The target is an antibiotic biosynthesis monooxygenase from Chloroflexota: MYIVVVHSHIQPEHVERFREVTVENAEASRREAGCVRFDVIQQADDPTRFTFIEMFKSKEDGARHLETSHFTKWLEEAVPLMTEPRTRVIYQDVSLT

The starting binder is an antibody Fv: VH: EVQLVESGAEVKKPGSSVKVSCKASGGTFSYLDVSWVRQAPGQGLEWMGRIISIFNSIRYAQKFQGRVTITADESTSTAYMELSSLRSEDTAVYYCARDNPQLGFGALGYWGQGTTVTVSS VL: QSALTQPASVSGSLGQSVTISCTGTSSDISGGNSVSWYQQHPGKAPNLMIYDDLTLPGVSNRFSGSKSGNTASLTISGLQAEDEADYYCSSRASSDTLVFGGGTKLTVL

Here is the predicted structure of the unmutated complex.
Amino acid sequence: MYIVVVHSHIQPEHVERFREVTVENAEASRREAGCVRFDVIQQADDPTRFTFIEMFKSKEDGARHLETSHFTKWLEEAVPLMTEPRTRVIYQDVSLT
Amino acid sequence: EVQLVESGAEVKKPGSSVKVSCKASGGTFSYLDVSWVRQAPGQGLEWMGRIISIFNSIRYAQKFQGRVTITADESTSTAYMELSSLRSEDTAVYYCARDNPQLGFGALGYWGQGTTVTVSS
Amino acid sequence: QSALTQPASVSGSLGQSVTISCTGTSSDISGGNSVSWYQQHPGKAPNLMIYDDLTLPGVSNRFSGSKSGNTASLTISGLQAEDEADYYCSSRASSDTLVFGGGTKLTVL
């Protein structure tokens, strides 16, 4: 498994737009053959903070995701809504359901 | 394809300032995200600072704080780096570079050709 | 100030493999920051080769990256003459700043 955890901080006035563009990307990403999971969660007590839990069958599948048109569209539409560059951290599975 | 084109080589006297430009073209992204990296003859790479225009974010390496000023002009897609109080050890090639937006922070996927700045008396 | 330590030089024979290390503090690499690797030939700008364990498109699969604890590694297999170059690692330092390693000169024997 190839696991990527993404954190984004969003300008308060753009939270709803960010949710919309991110849901679109998440739905398209789940249709990728190499995508096992693509979860989008919002911090309960701070709606400006989002976490993505992205899981791919292989690192090659994770690299293919970065080249997709739906991810490129998300970058174009979502990055301007952020307050700072998103972070990406690679994880290894220890126990998954 | 993203391209970064830097201004021409410069010869400067100690104590003066130099301002290097970096014009971005191509690619699908409308904002400037430019790092400046220098390399003295026979030496390694030194990251100097970064501007991200849409965040109004400017960061400087501690070594250059107080001597470097990085600016951007969105209307011309050009970033600038100005280094003041020049000394002979500032003789170097000055690169502009930008993150590959598909990757995370610090993955400098696009580089200018480099600007040689020579500081001599 | 954060620092990334690389060996000054590494050598290997044609067809062999070499590994170049990049060791940081706990806040540079083991803190979850991604590591990038650059190849630089004389007189040219650096070229991004590796982001963590991903080999970038257009870069030979002979180049691979890995990270364990506070050390990132670049492995070059099947050494060829054109691999002779300087190699730099980089990682995020605190407060959205970047740091480079000191560089490693690879000599192909």
């Amino acid at each position: 498994m190839y696991i990527v955890v993404v954190h984004s901080h969003i300008q308060p006035e753009h939270v709803e737009r960010f949710r919309e563009v991110t849901v679109e990307n998440a739905e398209a990403s789940r249709r990728e053959a190499g995508c096992v999971r693509f979860d989008v969660i919002q911090q309960a007590d701070d709606p400006t903070r989002f976490t993505f839990i992205e899981m791919f069958k292989s690192k090659e599948d994770g690299a293919r995701h970065l080249e997709t048109s739906h991810f490129t569209k998300w970058l174009e539409e979502a990055v301007p809504l952020m307050t700072e560059p998103r972070t990406r951290v690679i994880y290894q599975d220890v126990s998954l359901t | 394809e993203v391209q970064l084109v830097e201004s021409g080589a410069e010869v400067k006297k100690p104590g003066s300032s130099v301002k290097v430009s970096c014009k971005a073209s191509g690619g699908t992204f409308s904002y400037l995200d430019v790092s400046w990296v220098r390399q003295a003859p026979g030496q390694g790479l030194e990251w100097m600072g970064r501007i991200i225009s849409i965040f109004n974010s400017i960061r400087y390496a501690q070594k250059f704080q107080g001597r470097v000023t990085i600016t951007a002009d969105e209307s011309t897609s050009t970033a600038y780096m100005e280094l003041s109080s020049l000394r002979s050890e500032d003789t170097a090639v000055y690169y502009c570079a930008r993150d590959n937006p598909q990757l995370g922070f610090g993955a400098l996927g696009y580089w200018g050709q480099g600007t040689t700045v020579t500081v001599s008396s | 100030q954060s620092a990334l330590t690389q060996p000054a030089s590494v050598s290997g024979s044609l067809g062999q493999s070499v590994t170049i290390s990049c060791t940081g503090t706990s806040s540079d690499i083991s803190g979850g920051n991604s590591v990038s690797w650059y190849q630089q030939h004389p007189g040219k700008a650096p070229n991004l080769m590796i982001y963590d364990d991903l080999t970038l498109p257009g870069v030979s699969n002979r180049f691979s990256g890995s990270k364990s604890g506070n050390t990132a590694s670049l492995t070059i297999s099947g050494l060829q003459a054109e691999d002779e170059a300087d190699y730099y690692c980089s990682s995020r330092a605190s407060s959205d700043t970047l740091v480079f390693g000191g560089g490693t000169k690879l000599t192909v024997l």

The site combines a helical surface, including L66, F71, L75, E76, V79 and P80, with a loop running from M82 to R86. The antibody's heavy chain (HC) covers most of this, while its light chain (LC) reaches K59. Binder residues carry an HC or LC label and target residues carry none, with numbering sequential along each chain rather than by an antibody scheme.

All structures and binding outcomes here come from computational prediction, not measurement. Each trial makes a few swaps in the incumbent, the best design so far, and they carry forward only if the result ranks better.

## Trial 1: HC R50A + HC F55M + LC Y51R

HC F55 lies against the target loop from M82 to P85, while HC R50 grazes P85 and LC Y51 grazes R88. The variant ranks worse than the start. It has no reliable pose to inspect, though losing an aromatic ring from the loop contact is one plausible cost.

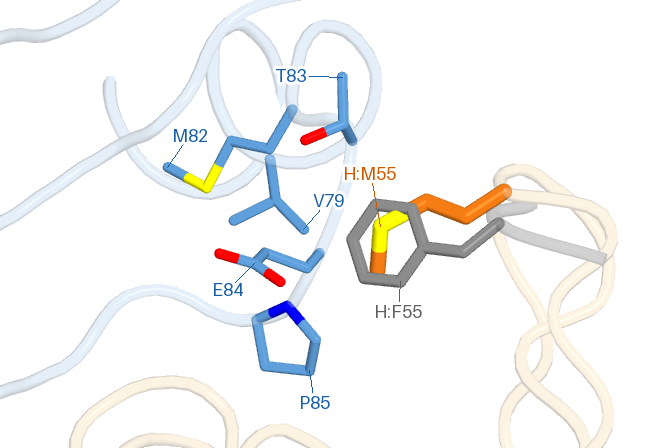
HC F55M beside V79 and M82 to P85, with the old side chain gray, the new one orange and target residues blue. In every panel, a dashed line is a polar contact in that particular model; the text follows the consensus of the predictions, so the two can differ.

## Trial 2: LC D28N + LC R92Y

LC D28 has no consistent contact, and LC R92 only brushes T87. Removing both charges is predicted to be neutral, so the start remains the incumbent. Neither new residue engages the target, although LC P57 now rests on E67.

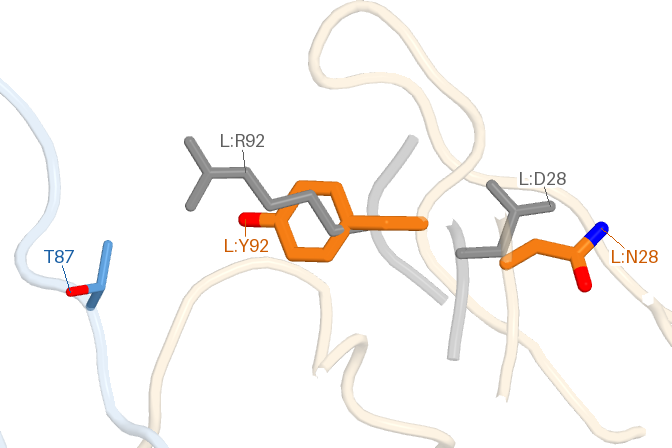
LC R92Y + LC D28N, shown with T87.

## Trial 3: HC F29W + HC I54L

HC F29 sits on L75 and E76, and HC I54 on V79. The pair is predicted to be deleterious, and no dependable pose emerges. Both replacements are hydrophobic, so the trouble may be size or shape.

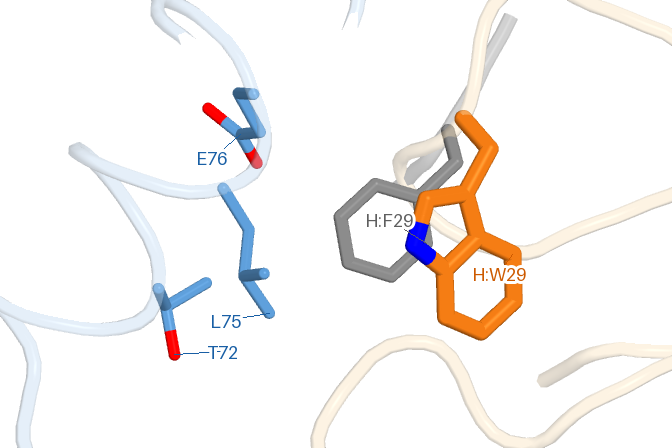
HC F29W near T72, L75 and E76.

## Trial 4: HC I52Y + HC P101V + HC F105A

HC I52 touches P85, the backbone of HC P101 hydrogen-bonds to R86, and HC F105 has no steady partner. This combination ranks better and becomes the incumbent.

HC Y52 stays on P85, now joined by HC A105. HC V101 keeps the backbone bond and adds a hydrophobic contact with L75. Elsewhere, LC D53 and LC L54 pick up Y2, while HC I54 leaves V79. Valine may bridge helix and loop, and the small alanine may let the HC CDR3 loop settle closer, but no single swap can take the credit.

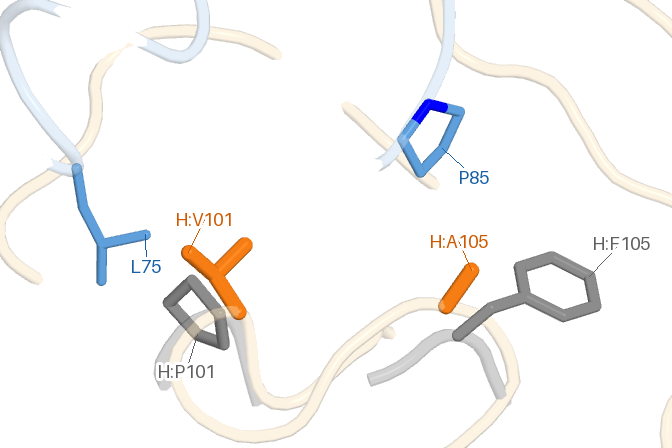
HC P101V + HC F105A with L75 and P85.

## Trial 5: HC F29Y + HC Y52F

One hydroxyl is added to HC F29, which lies on L75 and E76, and another is removed from HC Y52, which lies on P85. The result ranks worse. HC Y29 keeps its partners, but HC F52 loses P85, and LC L54 lets go of Y2 and K59. The HC Y52 hydroxyl may help position its ring, although it shows no hydrogen bond to the target.

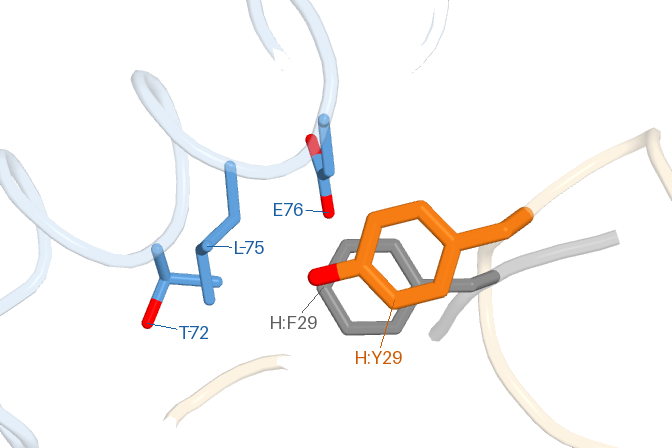
HC F29Y alongside T72, L75 and E76.

## Trial 6: HC I54Q + LC Y51H

In the incumbent, HC I54 rests on P80 and LC Y51 skims R88. The ranking hardly moves, and the swaps are dropped. Both new residues touch those partners only lightly. Packing on E84 and P85 thins out, while HC F55 reaches Q11 and hydrogen bonds form to the backbones of L66 and R86, so gains may offset losses.

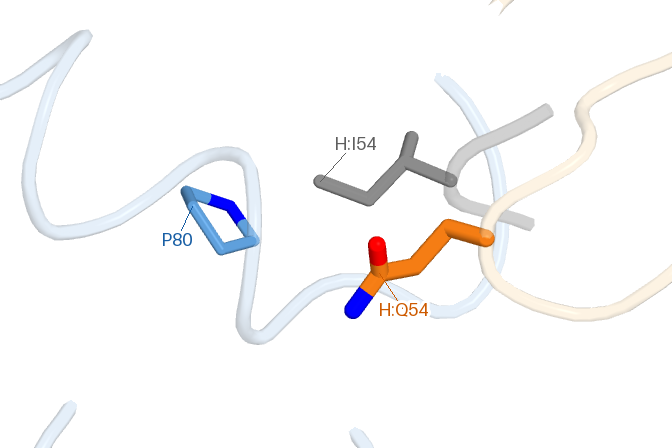
HC I54Q next to P80.

## Trial 7: HC Y52W + LC L54F

HC Y52 contacts P85, and LC L54 contacts Y2 and K59. Enlarging both is predicted to be deleterious. HC W52 covers E84 as well as P85, but LC F54 trades its partners for A63, and HC Q102 loses L75. The extra bulk may shift the fit more than it fills space.

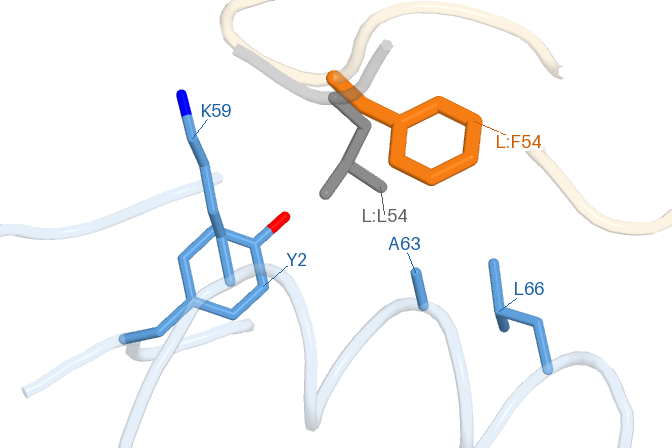
LC L54F among Y2, K59, A63 and L66.

## Trial 8: HC Y52D + HC N56G

HC Y52 leans on P85, whereas HC N56 makes no lasting contact. This design ranks worse than the incumbent. HC D52 scarcely reaches P85, and new hydrogen bonds to the backbones of L66 and R88 apparently do not compensate. A short, charged side chain is probably a poor partner for proline's nonpolar ring, especially beside acidic E84.

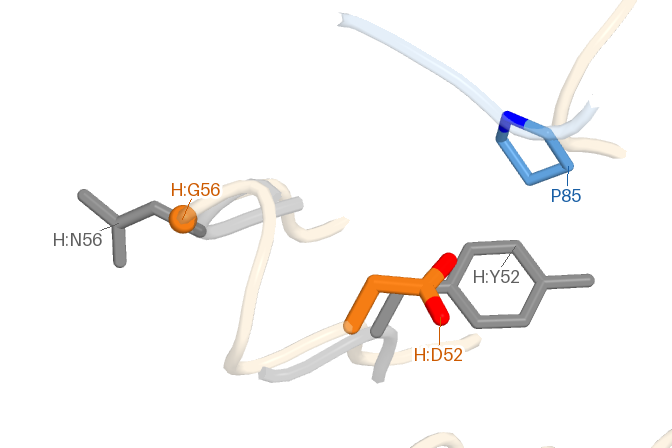
HC Y52D + HC N56G, shown with P85.

## Trial 9: HC V101T + HC Q102N + LC D53G

HC V101 touches L75, HC Q102 touches F71 and L75, and LC D53 hydrogen-bonds to Y2. Together the swaps are predicted to be deleterious.

The bonds these residues make through their backbones, to R86 and K59, survive. HC N102 also keeps F71 and bonds to the L66 backbone. However, both HC positions lose L75, and LC G53 has no side chain to offer Y2. Those side-chain losses are the likely cost.

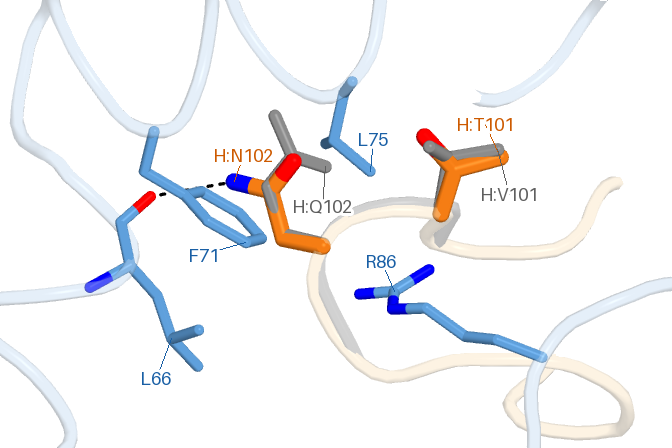
HC Q102N + HC V101T with L66, F71, L75 and R86.

## Trial 10: HC Y52G + HC G104I

HC Y52 covers P85, and HC G104 just reaches R86. The variant ranks far worse and cannot be placed confidently on the target. Stripping away the ring could be responsible, as could forcing a branched side chain into a loop position that may need glycine.

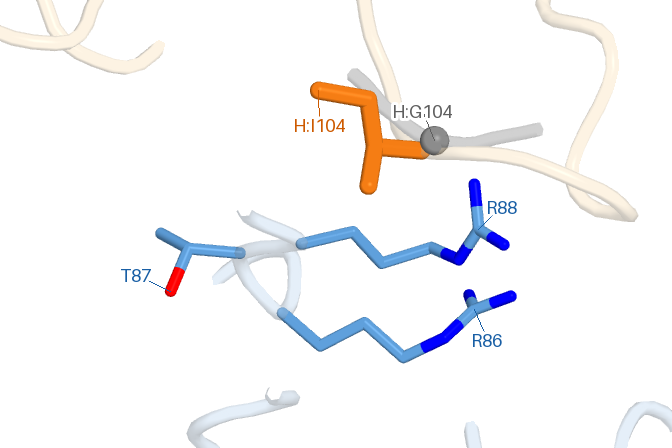
HC G104I near R86, T87 and R88.

## Trial 11: HC I54V + LC A93T

HC I54 lies against P80, and LC A93 has no regular target partner. These modest swaps are predicted to be beneficial, and both carry forward. HC V54 still meets P80 and LC T93 still lacks a partner, so the contacts do not explain the gain.

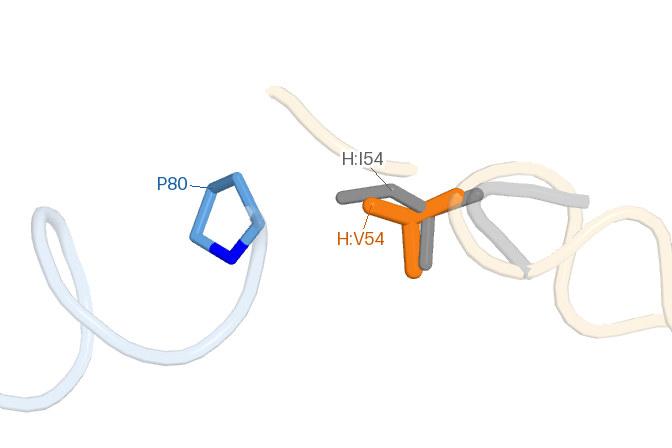
HC I54V beside P80.

## Trial 12: HC F29M + HC F55D

HC F29 covers L75 and E76, while HC F55 now spans V79 and M82 to P85. Replacing both rings ranks worse. HC M29 retains only E76, HC D55 retains only T83, and HC V101 slips off L75. Lost hydrophobic coverage is the likely reason, perhaps compounded by repulsion as LC D96 comes close to E84.

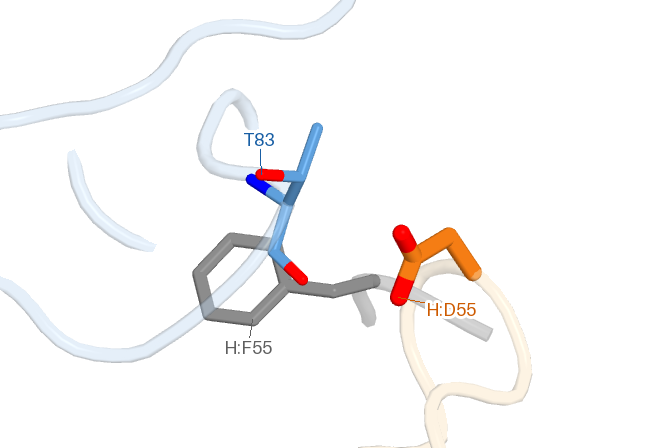
HC F55D near T83, with the old binder overlaid on the new pose.

## Trial 13: HC T28V + HC Y52N + LC P57E

HC T28 now only brushes E76, HC Y52 sits on P85, and LC P57 grazes E67. The set is predicted to be strongly deleterious. With no trustworthy pose, explanations are tentative: asparagine offers P85 little nonpolar surface, and LC E57 could repel E67.

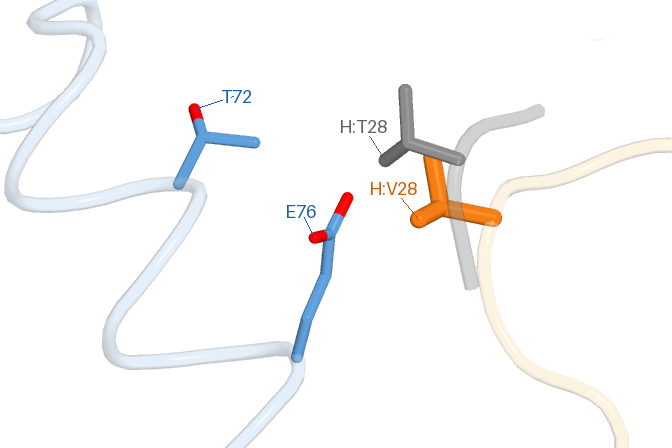
HC T28V with T72 and E76.

## Trial 14: HC F55Y + LC S34Q

HC F55 stretches across V79 and the target loop, and LC S34 lightly touches R88. The change is predicted to be neutral, so the incumbent stays. HC Y55 preserves the loop contacts and hydrogen-bonds to the V79 backbone, while LC Q34 bonds to the R88 backbone. Keeping the ring probably preserves the fit, and the new bonds may only repay the cost of displacing water.

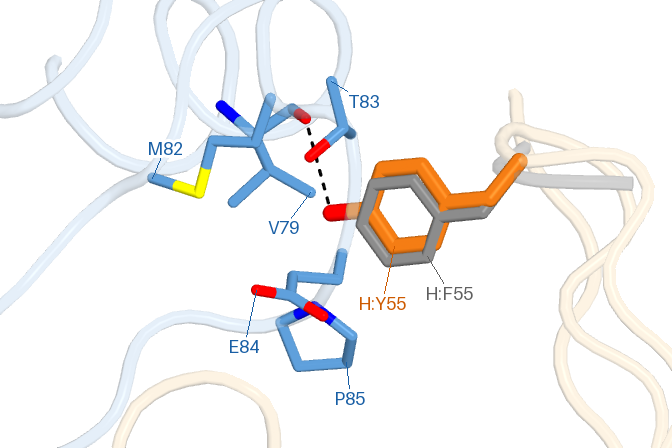
HC F55Y against V79 and M82 to P85.

## Trial 15: HC V34A + HC S53T

Neither HC V34 nor HC S53 makes steady contact with the target. The variant ranks better and takes over as the incumbent. The new residues also lack target partners, but HC S30 now hydrogen-bonds to E76 through both backbone and side chain, and HC Y31 bonds to the L75 backbone. The swaps may act indirectly, by changing how the HC CDR1 loop sits on the helix.

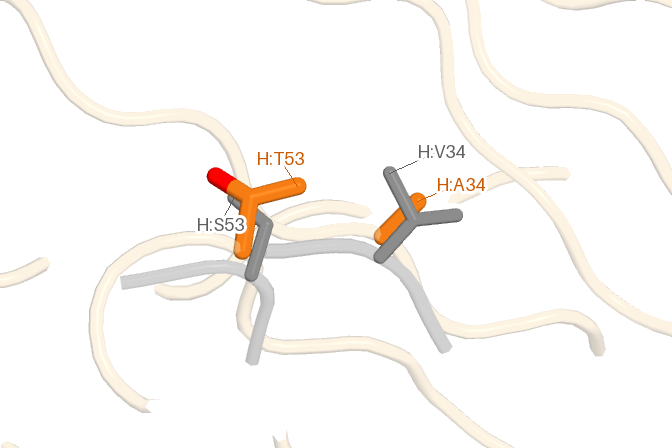
HC V34A + HC S53T, with no target residue near enough to draw.

## The resulting design

The best design overall comes from trial 15: VH: EVQLVESGAEVKKPGSSVKVSCKASGGTFSYLDASWVRQAPGQGLEWMGRIYTVFNSIRYAQKFQGRVTITADESTSTAYMELSSLRSEDTAVYYCARDNVQLGAGALGYWGQGTTVTVSS VL: QSALTQPASVSGSLGQSVTISCTGTSSDISGGNSVSWYQQHPGKAPNLMIYDDLTLPGVSNRFSGSKSGNTASLTISGLQAEDEADYYCSSRTSSDTLVFGGGTKLTVL

It carries HC V34A + HC I52Y + HC S53T + HC I54V + HC P101V + HC F105A + LC A93T. It ranks far better than the start, with moderate confidence in its predicted interface.

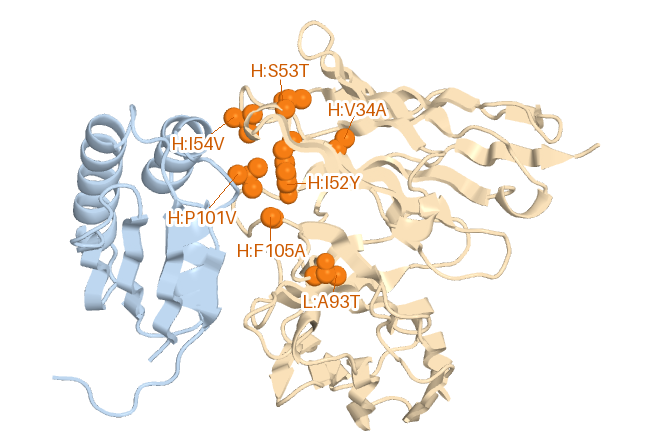
The final complex, with the target pale blue, the binder pale orange and side chains that differ from the start as orange spheres.

## What this target wants

The predictions favor aromatic coverage of the loop around P85, with tyrosine at HC 52 and phenylalanine or tyrosine at HC 55. Every trial that replaces HC Y52 ranks worse, although each includes other swaps. Nearby, the favored design keeps HC 104 and HC 105 small.

On the helical surface, they favor HC F29, HC V101 and the long, neutral HC Q102 around L75, with HC Y31 and a compact hydrophobic HC V54 over V79 and P80. Polar contacts complete the interface, from HC S30 to E76, the HC CDR3 backbone to R86, and LC D53 to Y2 and K59, with LC L54 also resting on K59.

They disfavor combinations that put short polar or acidic residues in place of the rings, or enlarge side chains that already fit. Extra hydrogen bonds are no substitute for packing: the one to the L66 backbone appears repeatedly, but only in variants that rank the same or worse. With the main contacts preserved, the predictions favor small adjustments in and behind the binding loops.